# Substitutions in a minibinder against RlpA

The target is the endolytic peptidoglycan transglycosylase RlpA from Nitrobacteraceae.

Target sequence: MRAAITRLSLVAAMLACEAAEAKPARKPLTSGYGVVSYYSHGNRVASGRRFDPHGMTAAHRWLPFGSRVRITRGRHSIVVIINDRGPFVRGRLFDLSLGAARAIGITTSGVANIHYEVLR

Starting binder: MEEFIYETEKAFLKIYEEDGFVVVELKDDLGNYNKKEIYKTDDIDEVADTVKIMAETFGVYSEEVFEKAIEMIKKLMQ

Backbone model:
């Protein structure tokens, strides 16, 4: 009975070396679900631009200004640009512009549960 | 497999590695959820700033929880 087991260990070590860490090929994702509402008034948003209630925009607490976010409710989907901070109310993740709220169909309910995915 | 989990009656925070990313997952008791992937090569100071706001938003922030979360993130970014 010989060192046949030793040769198997060498092959396993070579394979482990080839499994070295690599930076992922895809971009990191940010997504989730949560509660949105909307607002229709204001003079300026936190990014310093004039608030346009008819635009496709939203407020968020930490996403960079200019972030594109797909918001989905049932079979309806829209893309908004983050240009404002907030909401600062517990349990809400986004506040939509009036134009975005109309496009996703929440102006009567005032709030909705949605899925979101940050685009580039 | 290393991970950090902190859970209360009102909030959940999990930090782990998946698909070569560091992942931060948050859930609250009001139906909100966020999953954020982070490059291991991202700037840790920018990551920490973002994670603090995320933890505050989901109602799971404390200095102790934050310090432990950042410790795990740093370890997984190694």

All structures and effects here are model predictions, and none has been tested experimentally.

## Strand 4 and its neighbours

Following Y33→W, predicted binding is essentially unaltered. Binder position 33, in strand 4, pairs with target Y33 through the backbone. Tryptophan preserves that pairing and also reaches target S31, but the extra bulk brings no clear benefit, so the parent (the best design so far) stays.

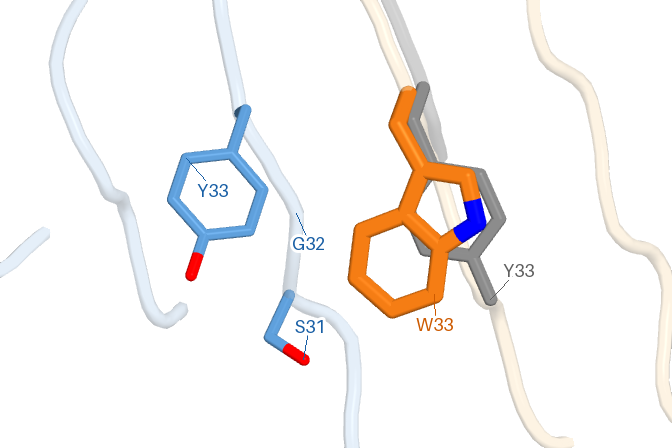
Y33→W beside target S31, G32 and Y33, with the old side chain gray, the new one orange and target residues blue. Dashes in these pictures mark polar contacts in a single prediction; the text follows the consensus of the predictions, so the two can differ.

Swapping in I38→F is predicted to make a stronger binder, and this variant becomes the parent. Either side chain only grazes target P28, so direct contact doesn't explain the gain. Binder K36 picks up a hydrogen bond to target T30, which suggests an indirect effect on how the strand sits.

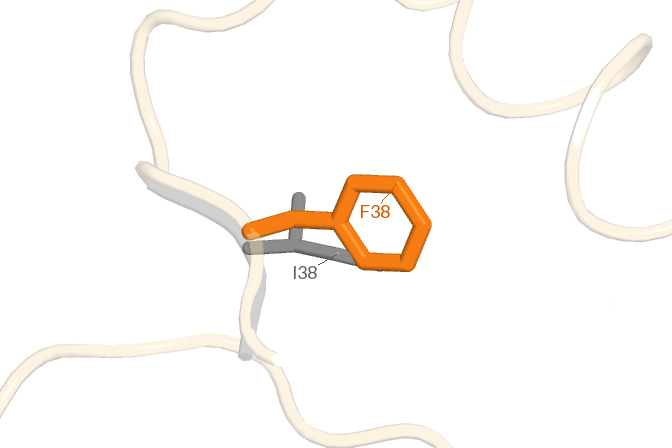
I38→F, with no target residue close enough to draw.

If the binder acquires F21→Y/Y33→V/M54→Y, the complex is expected to be much less stable. Binder Y21 bonds to the backbone of target R26 but loses target P24 and K27. V33 keeps the strand pairing without the ring's packing against target G32 and Y33, while Y54 still meets target W62. Binder D29 and L30 also let go of target R90. No single substitution can be blamed.

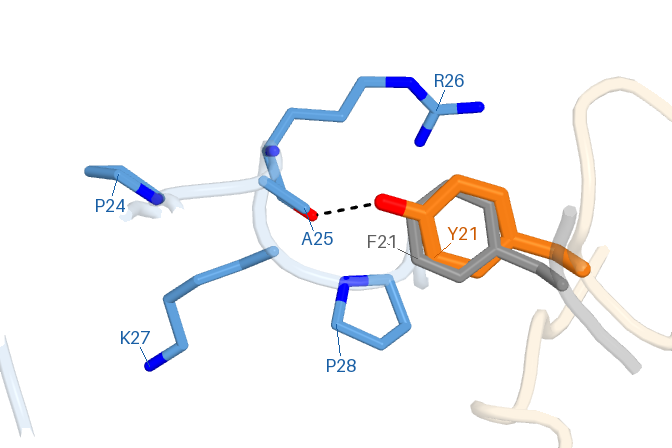
F21→Y beside target P24 through P28.

Following G20→A/N34→D/K36→A, predicted binding drops sharply. Binder position 20 has little contact to lose. D34 keeps the hydrogen bond to target Y116 but not the one to target S31, and alanine cannot replace lysine's bond to target T30 or its packing against target W62. These losses along the strand are the likely cost.

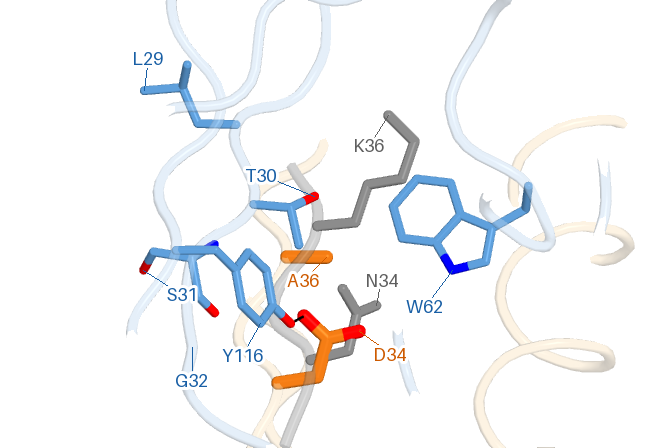
N34→D/K36→A near target T30, S31, W62 and Y116.

## Helix 1 and the adjoining strand

Swapping in N34→V/I53→K/F58→Y strengthens predicted binding, and all three carry forward. Binder V34 gives up asparagine's hydrogen bonds, while Y58 stays against target L93 and gains a bond to target Y116. K53 keeps contact with target W62 but not target R61, and binder T57 now bonds to that tryptophan. The helix may be compensating for the strand, but the credit belongs to the set.

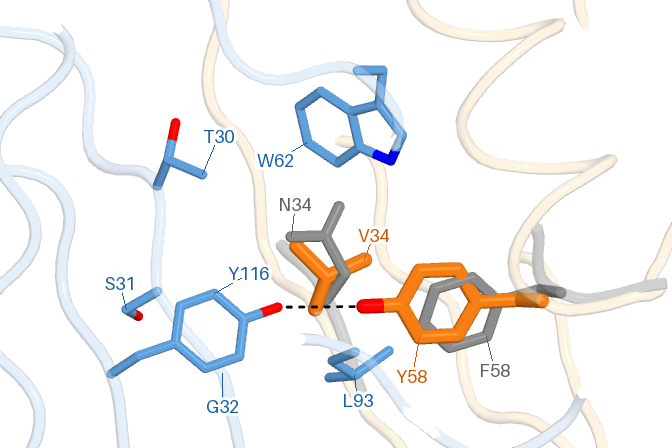
N34→V/F58→Y near target S31, W62, L93 and Y116.

With T50→Y, the modelled complex is much less stable. Both residues lie against target W62, but with tyrosine present, binder K36 loses its own contact there. The large ring probably crowds a spot that suits a small side chain.

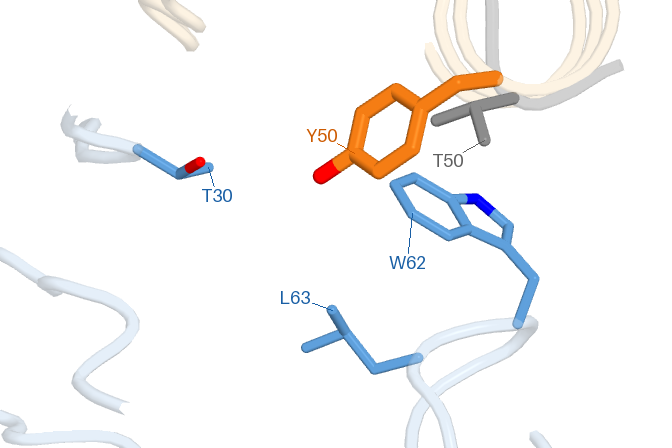
T50→Y beside target T30, W62 and L63.

Following Y39→Q, computed binding is about the same. Glutamine rests against target P28 as tyrosine does, so this loop contact apparently needs no ring. Binder T57 loses its bond to target W62 at no evident cost. The parent keeps Y39.

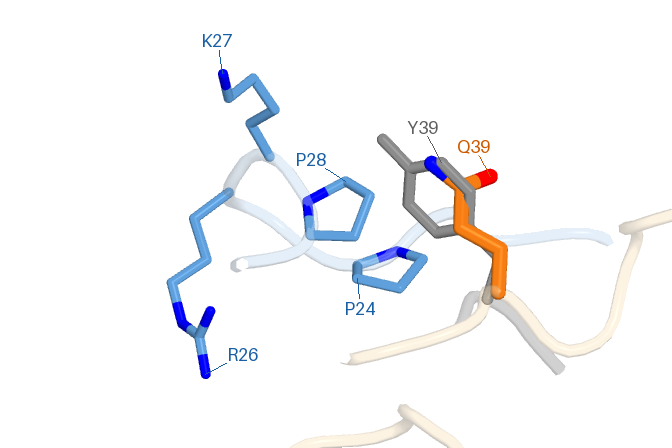
Y39→Q near target P24, R26, K27 and P28.

Swapping in N32→P/E37→D/Y58→V is predicted to leave a weaker binder. D37 retains glutamate's contacts, including the salt bridge to target R26. Proline, lacking hydrogen-bond donors, loses asparagine's bonds to the backbone of target V35 and G91. V58 trades target L93 and Y116 for a backbone bond to target R90. Positions 32 and 58 are the likelier culprits, though neither is isolated.

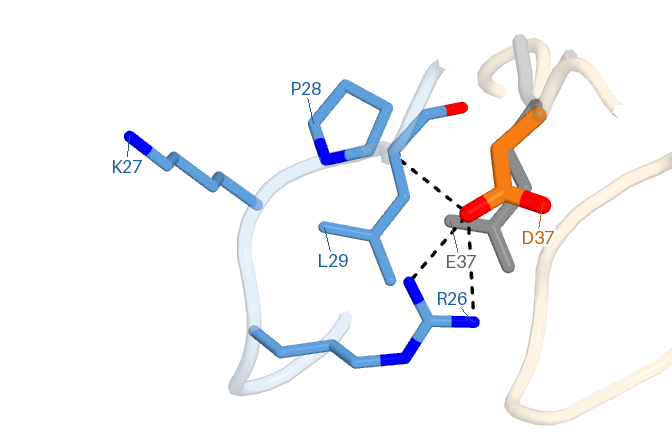
E37→D beside target R26 through L29.

Assuming the binder acquires K36→Y, the complex is expected to be less stable. Tyrosine still lies against target T30 and W62, but the hydrogen bond to the threonine disappears. Lysine seems to suit this site because it offers both a carbon chain for packing and a flexible polar tip.

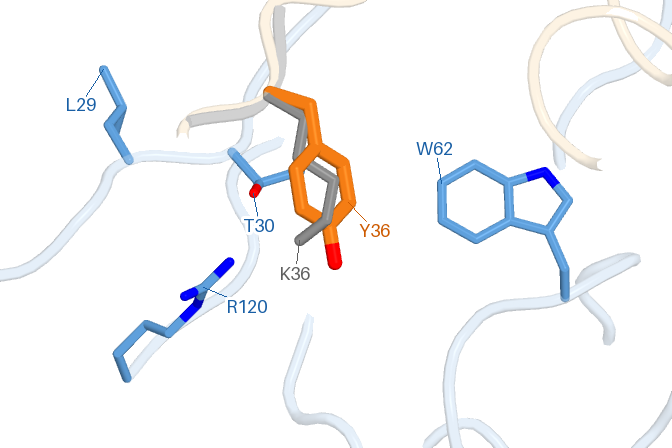
K36→Y near target L29, T30, W62 and R120.

Following K53→T, predicted binding hardly changes, and the parent stays. Threonine still meets target W62, so lysine's charge looks dispensable. Binder T50's packing and T57's bond with that tryptophan both lapse without a clear penalty.

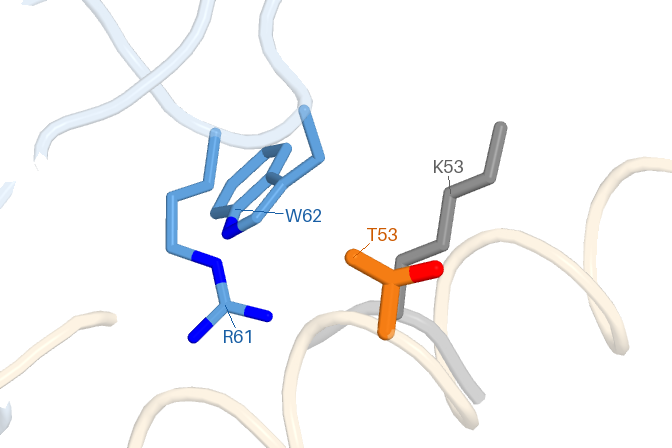
K53→T beside target R61 and W62.

## The target's 26–29 loop and the W62 patch

Swapping in D29→L/E37→R/F38→Y gives a far weaker binder in the prediction. Leucine removes the salt bridge to target R90. Arginine removes the one to target R26 and puts positive charge near target K27, while Y38 makes no lasting contact. A poor charge match with these basic loops is a plausible cause.

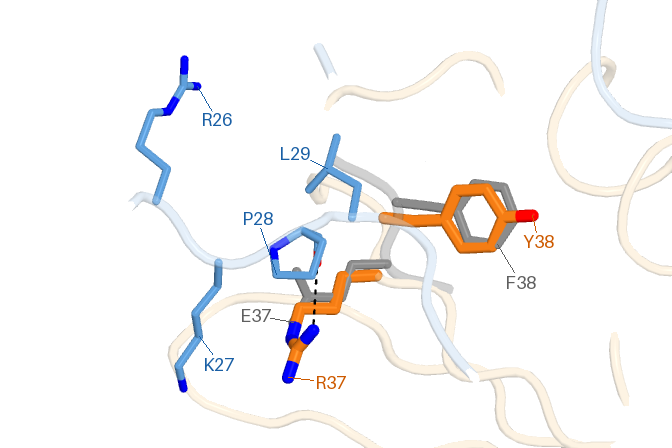
E37→R/F38→Y near target R26 through L29.

With F21→L/Y33→H/K36→Q, the modelled complex is less stable. Binder L21 loses target P24 and K27, whereas H33 preserves tyrosine's contacts. Q36 still bonds to target T30 but no longer reaches target W62, and binder Y58 loses its bond to target Y116. Thinner packing may account for the decline.

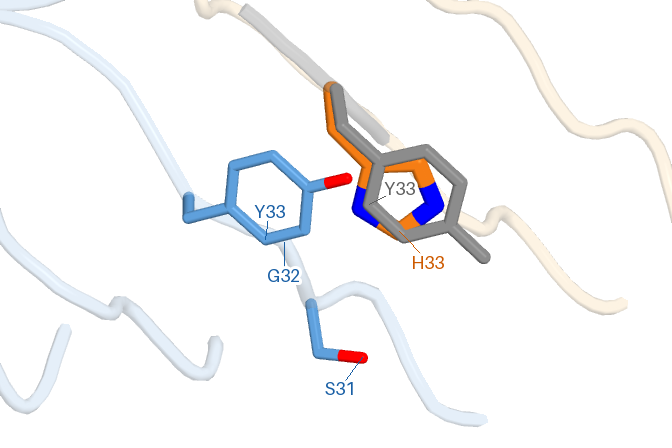
Y33→H beside target S31, G32 and Y33.

Following K53→L, computed binding is about level, so K53 remains. Leucine contacts target W62, with the same losses at binder T50 and T57 that threonine causes. Position 53 appears to accept charged, polar and hydrophobic residues alike.

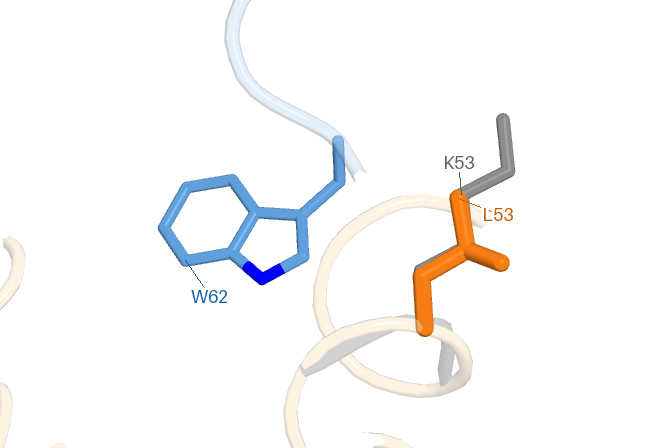
K53→L beside target W62, with the old binder laid onto the new pose.

Swapping in E37→Y makes a stronger predicted binder, which becomes the parent. The salt bridge to target R26 goes, but tyrosine lies against target K27 and L29 and keeps the backbone pairing with the latter. Binder F21 and Y39 also gather on target L29, as binder D19 and F21 leave target R26. An aromatic cluster around this leucine seems to outweigh the lost charge pairs.

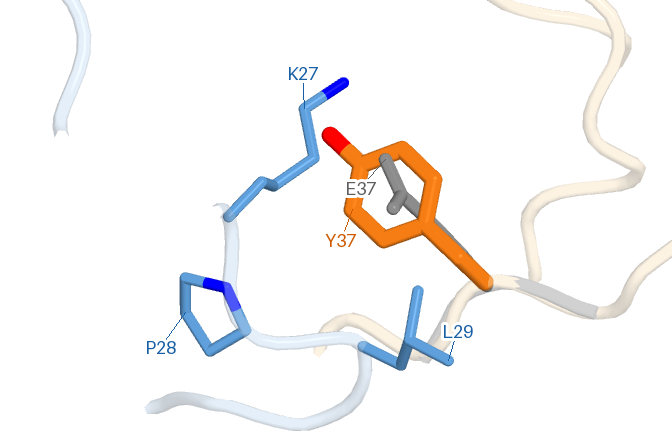
E37→Y beside target K27, P28 and L29, with the old binder laid onto the new pose.

## The periphery and the paired strand

If the binder acquires K68→E, the complex is expected to be about as stable as before. Neither residue at this helix 2 position holds a target contact, which probably explains why reversing the charge matters little. Binder Y39 gains a bond to target R120, but the parent stays.

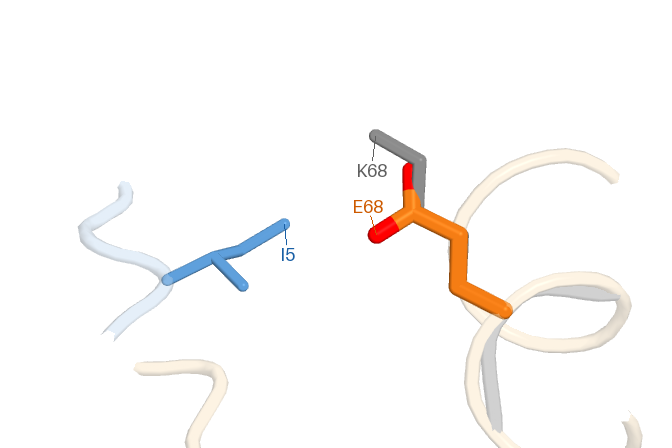
K68→E with target I5, the old binder laid onto the new pose.

Following I5→Q/E18→D/Y33→F, predicted binding is essentially unaltered, and none is kept. Binder position 5 has no lasting target contact, and position 18 only brushes target K27. F33 reproduces tyrosine's contacts, suggesting that the hydroxyl is unnecessary.

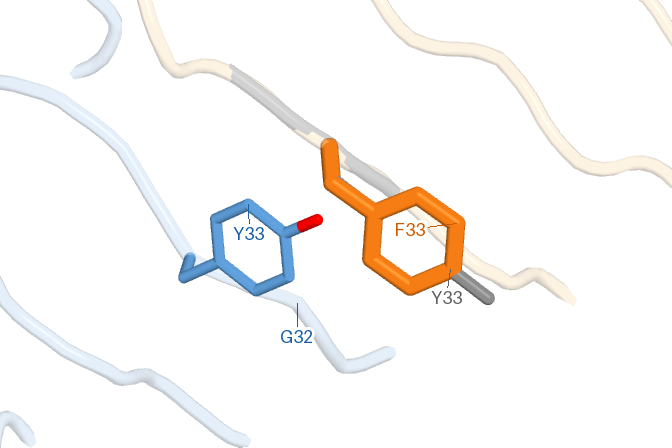
Y33→F beside target G32 and Y33.

Swapping in K36→G/Y37→E/D49→E is predicted to leave a much weaker binder. Its placement on the target is too uncertain to read new contacts. The substitutions remove the lysine that spans target T30 and W62 and the ring against target L29, while binder D49 has no firm contact to lose. Glycine may also loosen the strand.

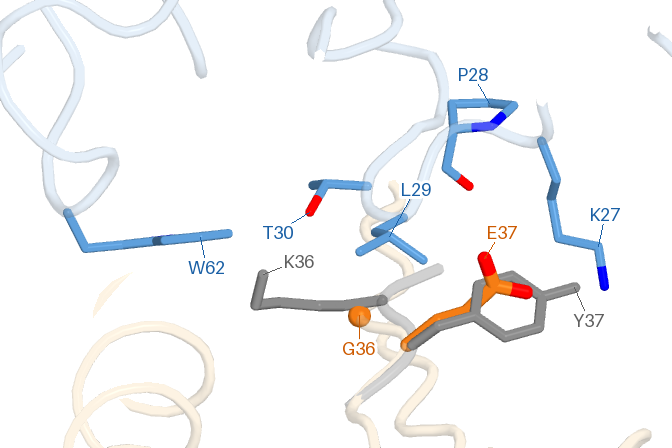
K36→G/Y37→E near target K27, L29, T30 and W62, with the variant laid onto the parent's pose.

With G31→D/Y33→F/K35→R, the modelled complex is about as stable as before, and the parent stays. Binder D31 only skims the target, and F33 again matches tyrosine. Position 35 pairs with target S31 through its backbone, which arginine supplies as well as lysine does.

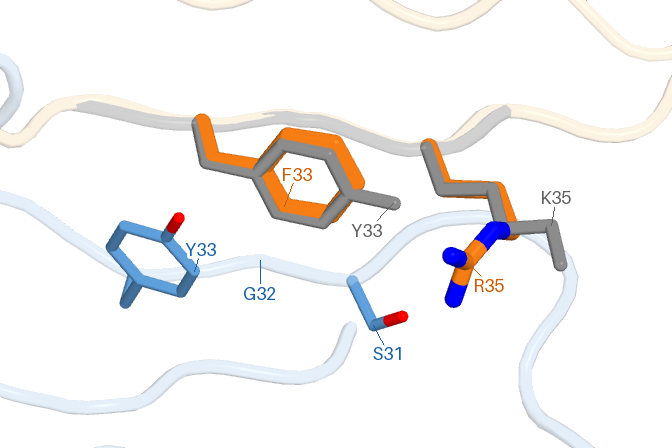
Y33→F/K35→R beside target S31, G32 and Y33.

Following Y37→V, predicted binding is greatly reduced. Valine scarcely reaches target P28 and L29, the backbone pairing here is lost, and binder F21 leaves target L29. New bonds from binder T57 and Y58 do not make up for it. Valine generally suits strands, but it seems too short to hold this cluster together.

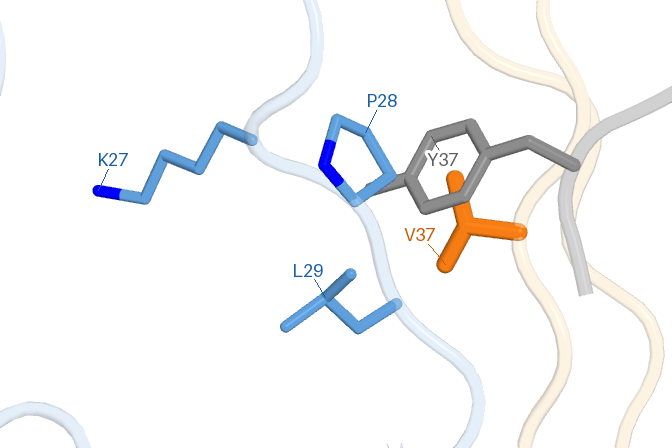
Y37→V beside target K27, P28 and L29.

## The whole interface

The best design carries N34→V/E37→Y/I38→F/I53→K/F58→Y and is predicted to bind far better than the start.

Final binder: MEEFIYETEKAFLKIYEEDGFVVVELKDDLGNYVKKYFYKTDDIDEVADTVKKMAETYGVYSEEVFEKAIEMIKKLMQ

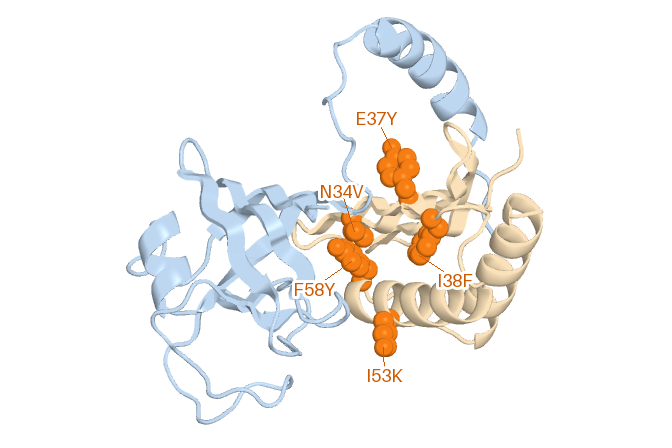
The final complex, with the target pale blue, the binder pale orange and side chains that differ from the start as orange spheres.

The predictions favor a binder strand whose positions 33, 35 and 37 pair with the backbone of target Y33, S31 and L29. They favor tyrosine at 37, joined around target L29 by binder F21 and Y39, and lysine at 36 to span target T30 and W62. Position 33 accepts several aromatic rings, and phenylalanine at 38 helps for reasons the contacts leave unclear. Binder N32, which bonds to the target backbone, and the acidic D29, facing target R90, look worth keeping, although neither is varied alone.

Around target W62, the predictions favor a small residue at binder position 50 and tolerate varied chemistry at 53, with binder V34 and M54 adding packing. V34 and Y58 are supported only as part of a set, and Y58's contacts do not persist in the final model.

The single substitutions argue against tyrosine at 36 or 50 and valine at 37. Less directly, the combined variants argue against shortening K36, placing proline at 32 or bringing positive charge up to target K27.